The target is gluconate 2-dehydrogenase from Mycobacteriaceae, possibly a single domain of it.

Target sequence: MINDSRLDRTVADGLMSLADVLIPEQAPWPAPSSTGLADYFVDAIRVPQDQLELGALHATWLNIPRDEPLQAARAIEQRMPAEFTLFRQICYLGYYAQPEVVRVLQIEMDCDYHSPPQPQGYVMDLDEAIPPPKVGHYTPTNHVRNVRLETVS

Starting binder: LSNSYIIEVDDIAESLEEALARAIELAKEVVEELPDVNLILIDFPVEGEDPVDFVIPIDEDGDLLLFEHRLAEARKIEARKVKR

Backbone model:
Amino acid sequence: MINDSRLDRTVADGLMSLADVLIPEQAPWPAPSSTGLADYFVDAIRVPQDQLELGALHATWLNIPRDEPLQAARAIEQRMPAEFTLFRQICYLGYYAQPEVVRVLQIEMDCDYHSPPQPQGYVMDLDEAIPPPKVGHYTPTNHVRNVRLETVS
Amino acid sequence: LSNSYIIEVDDIAESLEEALARAIELAKEVVEELPDVNLILIDFPVEGEDPVDFVIPIDEDGDLLLFEHRLAEARKIEARKVKR
Repeated sequence: MINDSRLDRTVADGLMSLADVLIPEQAPWPAPSSTGLADYFVDAIRVPQDQLELGALHATWLNIPRDEPLQAARAIEQRMPAEFTLFRQICYLGYYAQPEVVRVLQIEMDCDYHSPPQPQGYVMDLDEAIPPPKVGHYTPTNHVRNVRLETVS
Repeated sequence: LSNSYIIEVDDIAESLEEALARAIELAKEVVEELPDVNLILIDFPVEGEDPVDFVIPIDEDGDLLLFEHRLAEARKIEARKVKR
């Protein structure tokens, strides 16, 4: 079953409280746990290694004291940097794909934005990728040339 | 079809202002090279601070909206419209 398939629902659901630390509710912006982000994780995470990493992250998150949720999240980041980076990147990609968030962008920010397609699987490690046909995804590392900032608000 | 693009910057910005300016330039390059991308994520290390993640929705006209996310703070929402 694991090899067919999608991230364990229990893992996705359990990680939503960590997602809420990354993206706290701030009206009109919903908390990730009140969106379909858990469904996004279930549908998007198709690579067995990524499923194992998120499962390990979930197990650690369940067992860490969370009286201070931000400090707990920082401790997880330090202890499990690869797993946390995977989670954070998918969390942000998935959050800005949620209909509630797209609606805020369209209505409150006057941004005619269309979310990335969902649901889909993807490959996170480009060095090891023989591309499965399910998701195309690049993670390049680049140096940035300094340019003048142009801003419209 | 996936329309997302992730950039992990391996250089360290001296300030948030530098990271922001450089992230905008990277986003412009992505939009120019990959016109089908509508969401960009840039992980940017900053000297002496938590890394900042820039999340950049791109509207149908190619205008960029930029959000700053850092684990140390609640989301800062700054609308940056930059024409292509």

All structures and binding effects here are predictions from modelled interfaces, not measurements.

## Round 1: S4L

In this binder, S4L is predicted to leave binding about the same. S4, on strand 1, only grazes target L93 and P116, while leucine rests against target L93 and V135. The extra hydrophobic contact brings no clear benefit, so the starting binder remains the template, the best design so far on which each new round builds.

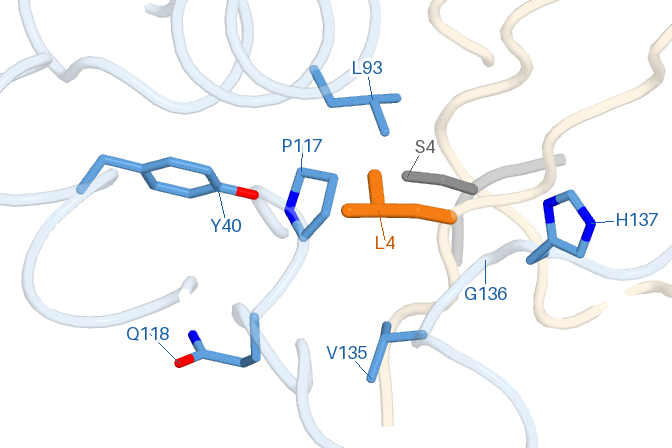
S4L near target L93 and V135, with the old side chain gray, the new one orange and target residues blue. Only one of the repeated predictions is pictured each time, with dashes for its possible hydrogen bonds; the text counts only contacts that most of the models share.

## Round 2: E60I

The E60I replacement does not appreciably alter the binder's predicted affinity, and it is not kept. Isoleucine gives up the packing and hydrogen bond between this loop position and target H114, but retains the backbone-to-backbone hydrogen bond with target D112. That bond needs no particular side chain, which may explain the tolerance.

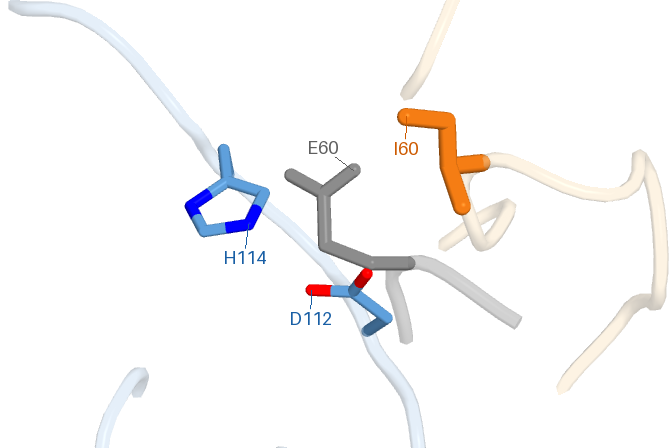
E60I beside target D112 and H114.

## Round 3: E8Q

As a variant of the template, E8Q is modelled as an equally effective binder. E8 on strand 1 hydrogen-bonds to target Q89, which glutamine merely brushes, and binder D43 also loses its bond to Q89. These bonds appear dispensable here, and the template stands.

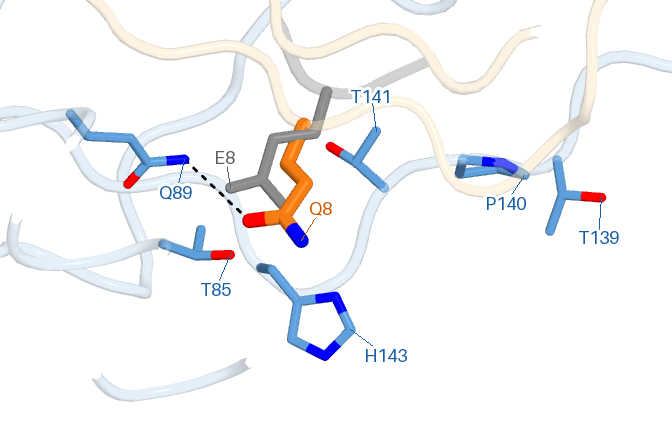
E8Q with target T85, Q89 and H143.

## Round 4: S4V/I24M/D53N

S4V/I24M/D53N is neutral for predicted binding and is set aside. Binder V4 meets target L93, while position 24 in the helix has no lasting target contact either way. On strand 3, N53 trades the salt bridge with target R88 for a hydrogen bond and packing, and stays against target Y92. An uncharged polar group may suffice, though the other replacements could mask a cost.

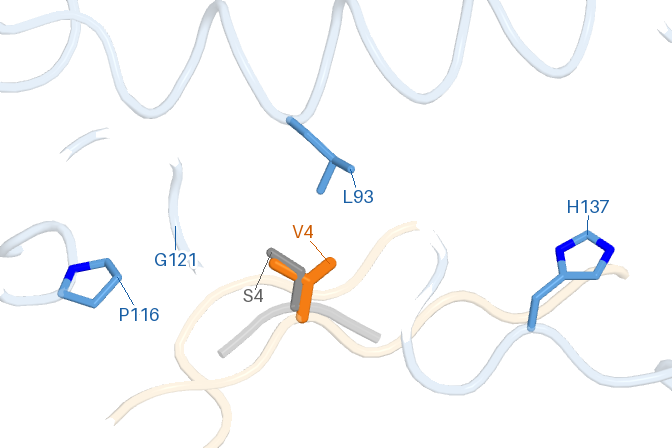
S4V near target L93 and P116.

## Round 5: P51I

Under P51I, predicted binding to the target is better, and this variant becomes the template. The loop proline has no steady target contact, and isoleucine only just reaches target R88. The binder also shifts, bringing its L41 against target L93 and its D50 near the like-charged target E77. The L41 contact appears in neutral rounds too, so the contacts don't explain the gain well. Removing proline may let the loop settle differently.

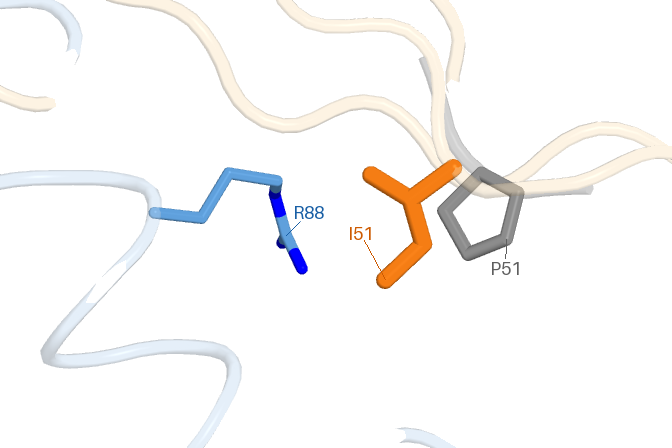
P51I beside target R88.

## Round 6: E8Y/V9L/E60Q

In this binder, E8Y/V9L/E60Q makes little difference to computed binding. Y8 loses the hydrogen bond to target Q89, and L9 only skims target Q89 and H143. Like isoleucine before it, Q60 lets go of target H114 while holding the backbone bond to target D112. None is carried forward.

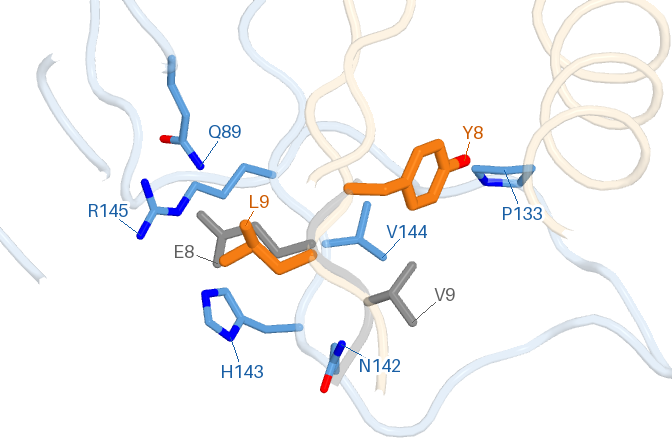
E8Y/V9L near target Q89, H143 and V144, with the old binder laid onto the new pose.

## Round 7: H69Q

The H69Q replacement sharply decreases the binder's predicted affinity. H69, on strand 4, lies against target Y92 and hydrogen-bonds to target Y96. Glutamine can form hydrogen bonds but has no ring to set against these tyrosines. That explanation is tentative, because the variant cannot be placed reliably on the target. The template keeps H69.

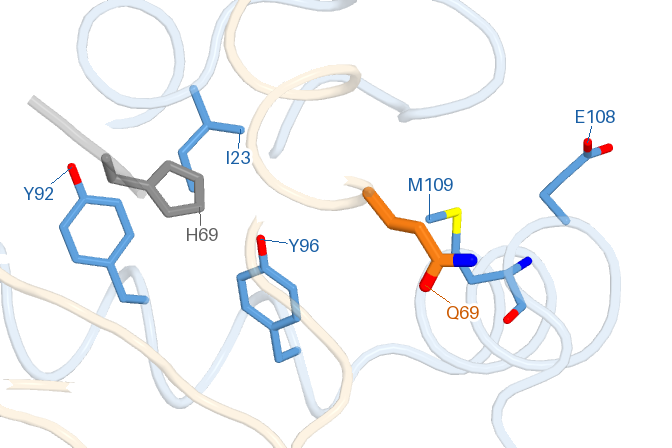
H69Q laid onto the earlier design's pose, near target Y92 and Y96.

## Round 8: H69D

As a variant of the template, H69D is expected to be a far weaker binder and is dropped. Again there is no trustworthy pose from which to read new contacts. Aspartate is shorter than histidine, lacks its ring and would put a charge against target Y92 and Y96, all plausibly costly on an aromatic surface.

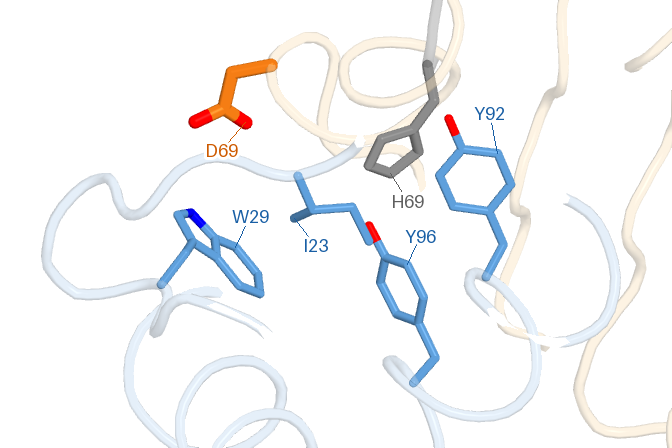
H69D superposed on the earlier design's pose, with target W29, Y92 and Y96.

## Round 9: E29K

E29K is neutral for modelled binding, so the template is unchanged. Neither side chain at this helix position engages the target steadily, which probably explains why even a charge reversal is tolerated.

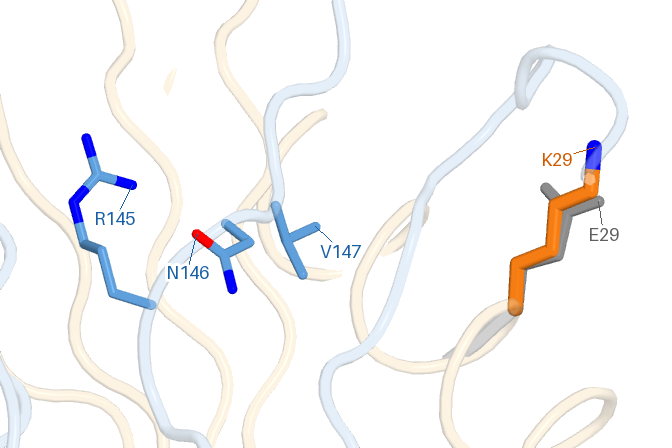
E29K with target R145, N146 and V147.

## Round 10: E33T

Under E33T, predicted binding is essentially unaffected. One turn further along the binder's helix, neither glutamate nor threonine makes a persistent target contact in this template, so there seems little to gain or lose. E33 stays.

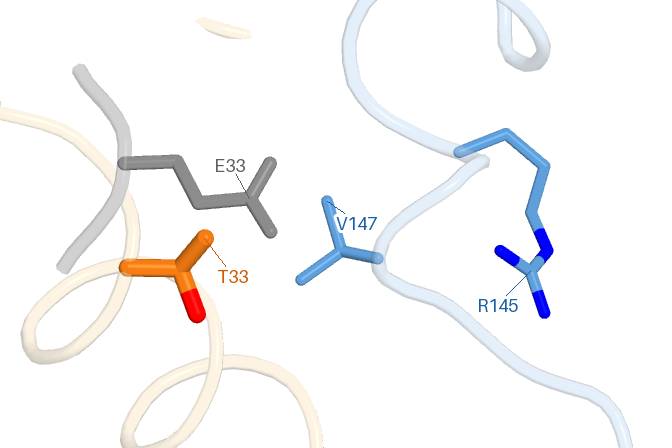
E33T with target R145 and V147.

## Round 11: D50W/R75F/K81M

In this binder, D50W/R75F/K81M greatly reduces predicted binding and is discarded. Loop residue W50 lies against target R74 and E77, relieving the like-charge pairing with E77 but sacrificing the salt bridge to R74. F75 and M81 lose their predecessors' light contacts, around target Q26 and D110 respectively.

Despite some new packing elsewhere, strand 3 loosens: binder V55, P57 and D59 come off target Y92, L105 and C111. The lost salt bridge and looser strand are plausible causes, but no single replacement can be blamed.

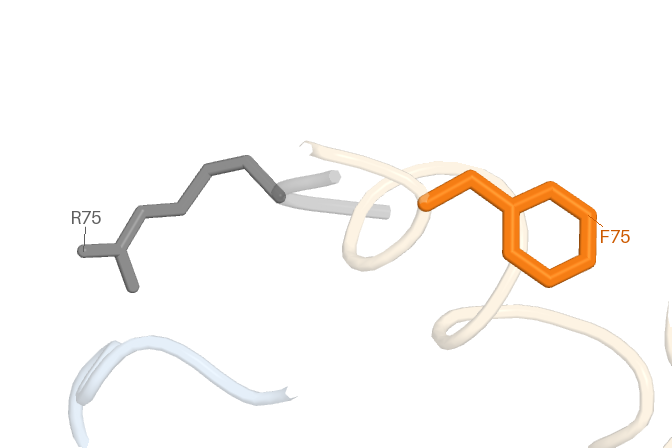
R75F with the old binder laid onto the new pose and no target residue close enough to draw.

## Round 12: R75K

The R75K replacement leaves the binder's computed affinity about where it was. Both residues are positive and only graze target Q26 from their loop, so little changes chemically. The template stands.

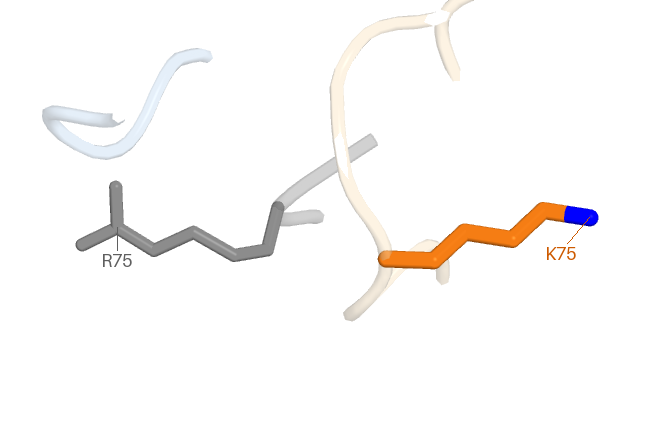
R75K with the old binder superposed on the new pose and no target residue within drawing range.

## Round 13: L39I

As a variant of the template, L39I is predicted to bind equally well. On strand 2, isoleucine preserves leucine's contacts with target L93, Y96 and Y113 and adds target P116. This hydrophobic patch seems to accept either shape, and L39 is retained.

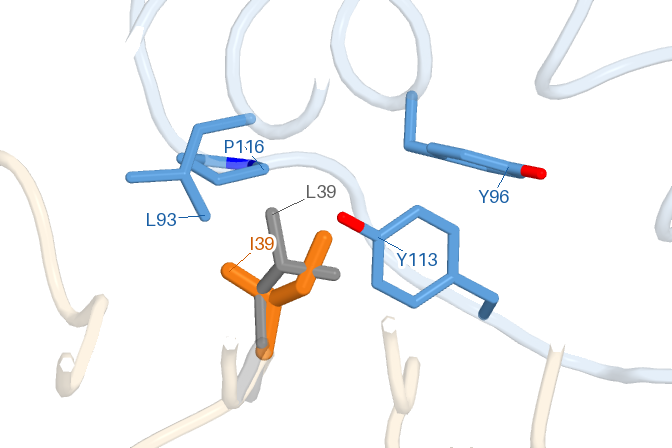
L39I among target L93, Y96, Y113 and P116, with the old binder laid onto the new pose.

## Round 14: N3K

N3K is favorable for predicted binding and joins the template. N3 on strand 1 has no steady target contact, and lysine only brushes target P117. As the pose adjusts, however, binder S2 and S4 settle against target S115 and P117. Binder N38 moves its hydrogen bond from the backbone of target H114 to that of S115, and binder E60 loses its bond to H114. The benefit may come from reseating the N-terminus, since the lysine forms no salt bridge with the target.

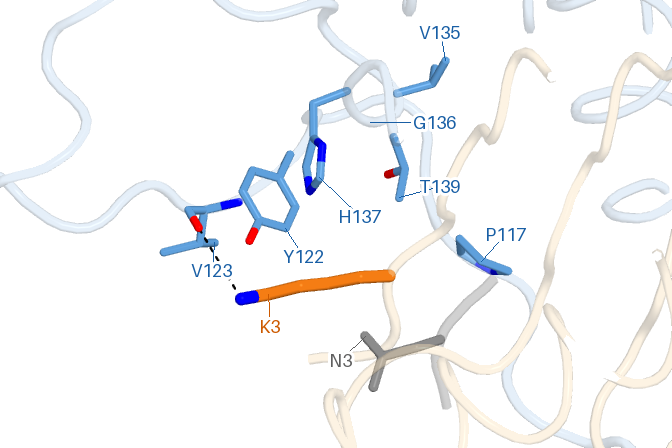
N3K near target P117, Y122 and V135.

## Round 15: V9T/D43H/H69V

Under V9T/D43H/H69V, modelled binding is far worse, and the template stays as it is. Position 9 has no stable target contact before or after. On strand 2, H43 leans on target R88 but loses aspartate's salt bridge to it and the hydrogen bond to target Q89, although binder E8 now pairs with R88. V69 still touches target Y92 but no longer reaches Y96. That fits the earlier losses at position 69, though D43H may contribute too.

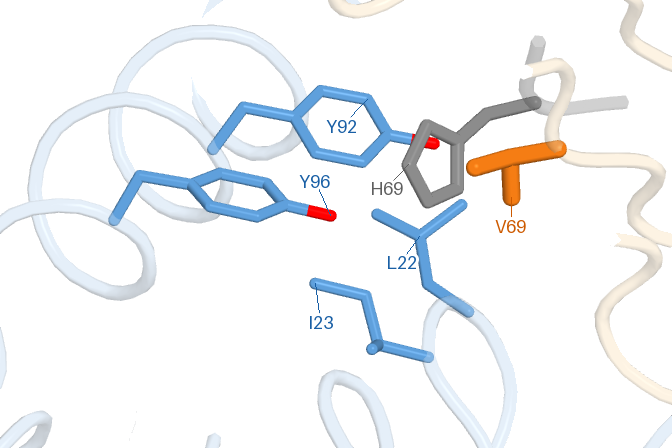
H69V with target I23, Y92 and Y96.

## Round 16: R75D/I77H/K81R

In this binder, R75D/I77H/K81R boosts predicted binding, and all three enter the template. Loop residue I77 simply rests on target W29. Histidine keeps that contact, adds a backbone hydrogen bond to W29, meets target Y95 and hydrogen-bonds to target Y96. A polar ring seems well suited to this aromatic cluster.

On strand 5, R81 bonds to the backbone of target M109, where lysine only skimmed D110. D75 remains marginal at target Q26, while neighboring binder A74 gains contacts with target P24 and Q26. H77 shows the richest change, but the credit belongs to the set.

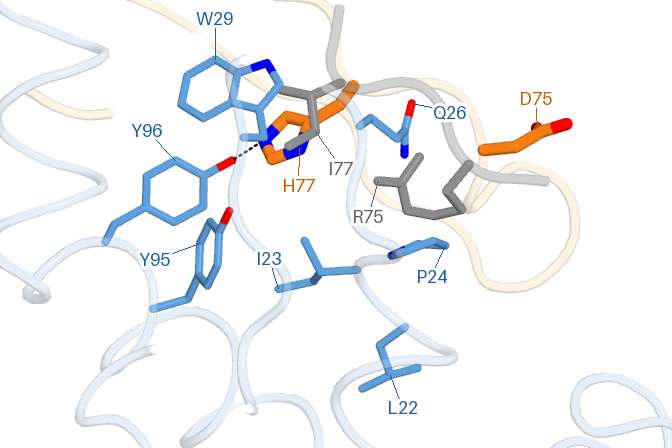
I77H/R75D near target Q26, W29, Y95 and Y96.

## Round 17: E33L/E60Y/L71E

The E33L/E60Y/L71E combination greatly decreases the binder's expected affinity and is not kept. Its pose is too uncertain to give new contacts. In the template, E33 now touches target I130, E60 engages target D112 and H114, and loop residue L71 nestles against target L70, A73 and R74. Position 60 has tolerated other side chains, so a charge in place of L71's hydrophobic packing is a reasonable suspect, but tyrosine's bulk or E33L could also matter.

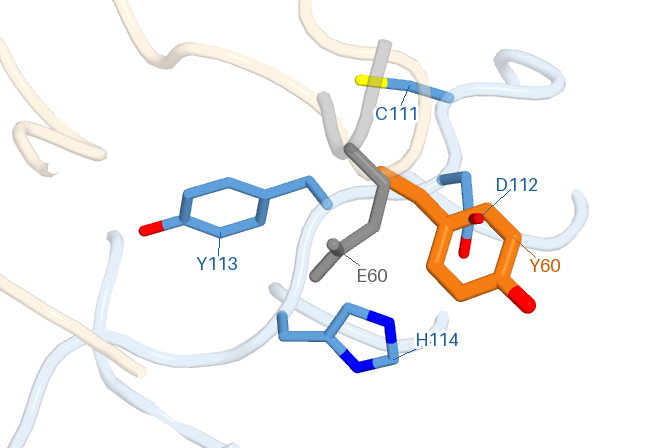
E60Y laid onto the earlier design's pose, beside target D112, Y113 and H114.

## Round 18: A74I

As a variant of the template, A74I is a weaker predicted binder, so alanine stays. A74 sits against target P24 and makes a backbone hydrogen bond to target Q26, and isoleucine loses both. The larger, branched side chain probably keeps this loop from approaching closely.

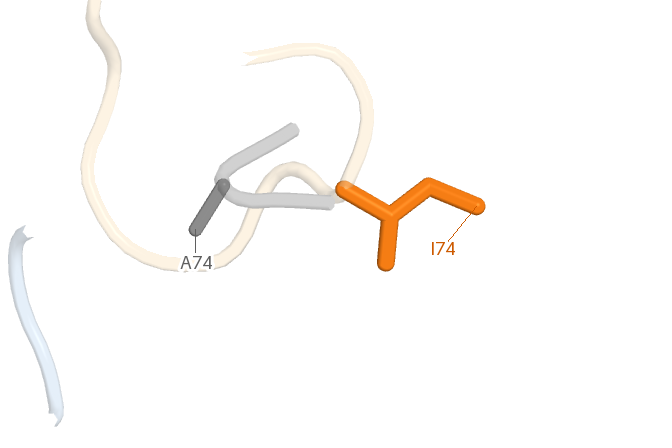
A74I with the old binder laid onto the new pose and no target residue near enough to show.

## The resulting design and what the target favors

The best design carries N3K/P51I/R75D/I77H/K81R. It is predicted to bind far better than the starting binder, with a confidently modelled interface.

Final binder: LSKSYIIEVDDIAESLEEALARAIELAKEVVEELPDVNLILIDFPVEGEDIVDFVIPIDEDGDLLLFEHRLAEADKHEARRVKR

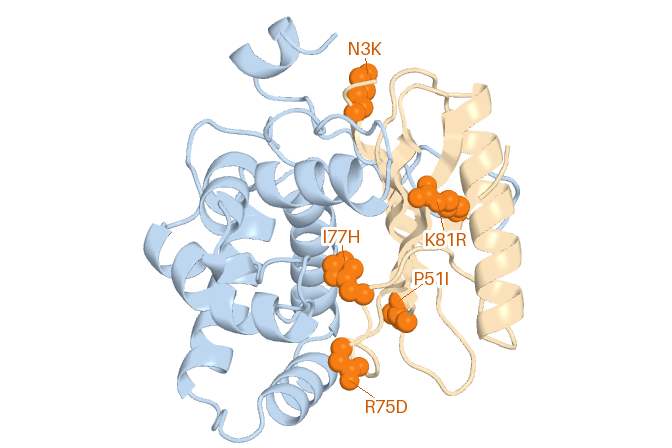
The whole final complex, with the target pale blue, the binder pale orange and side chains that differ from the start as orange spheres.

The predictions favor a hydrophobic sheet face, here binder L39, L41, V55, P57 and F67, covering the target's Y92, L93, Y96 and L105. Next to it they favor histidine at binder position 69, offering both a ring and a hydrogen bond to the target's tyrosines. H77 adds similar chemistry around target W29, Y95 and Y96, though its benefit is seen only together with D75 and R81.

Around that center, binder D43 and D53 pair with target R88, D50 pairs with target R74, and L71 covers target L70 and A73. Binder position 60 seems to work mainly through its backbone, and position 74 does better with alanine than isoleucine. K3 and I51 improve predicted binding with little direct contact, so the fringe of the interface is worth exploring, although extra hydrophobic contact at positions 4 and 39 brings no clear gain.

The predictions argue most directly against replacing H69 or putting a bulky branched residue at 74. They also suggest caution about removing the acids at 43 and 50 or placing a charge at 71, though that evidence comes only from combined replacements.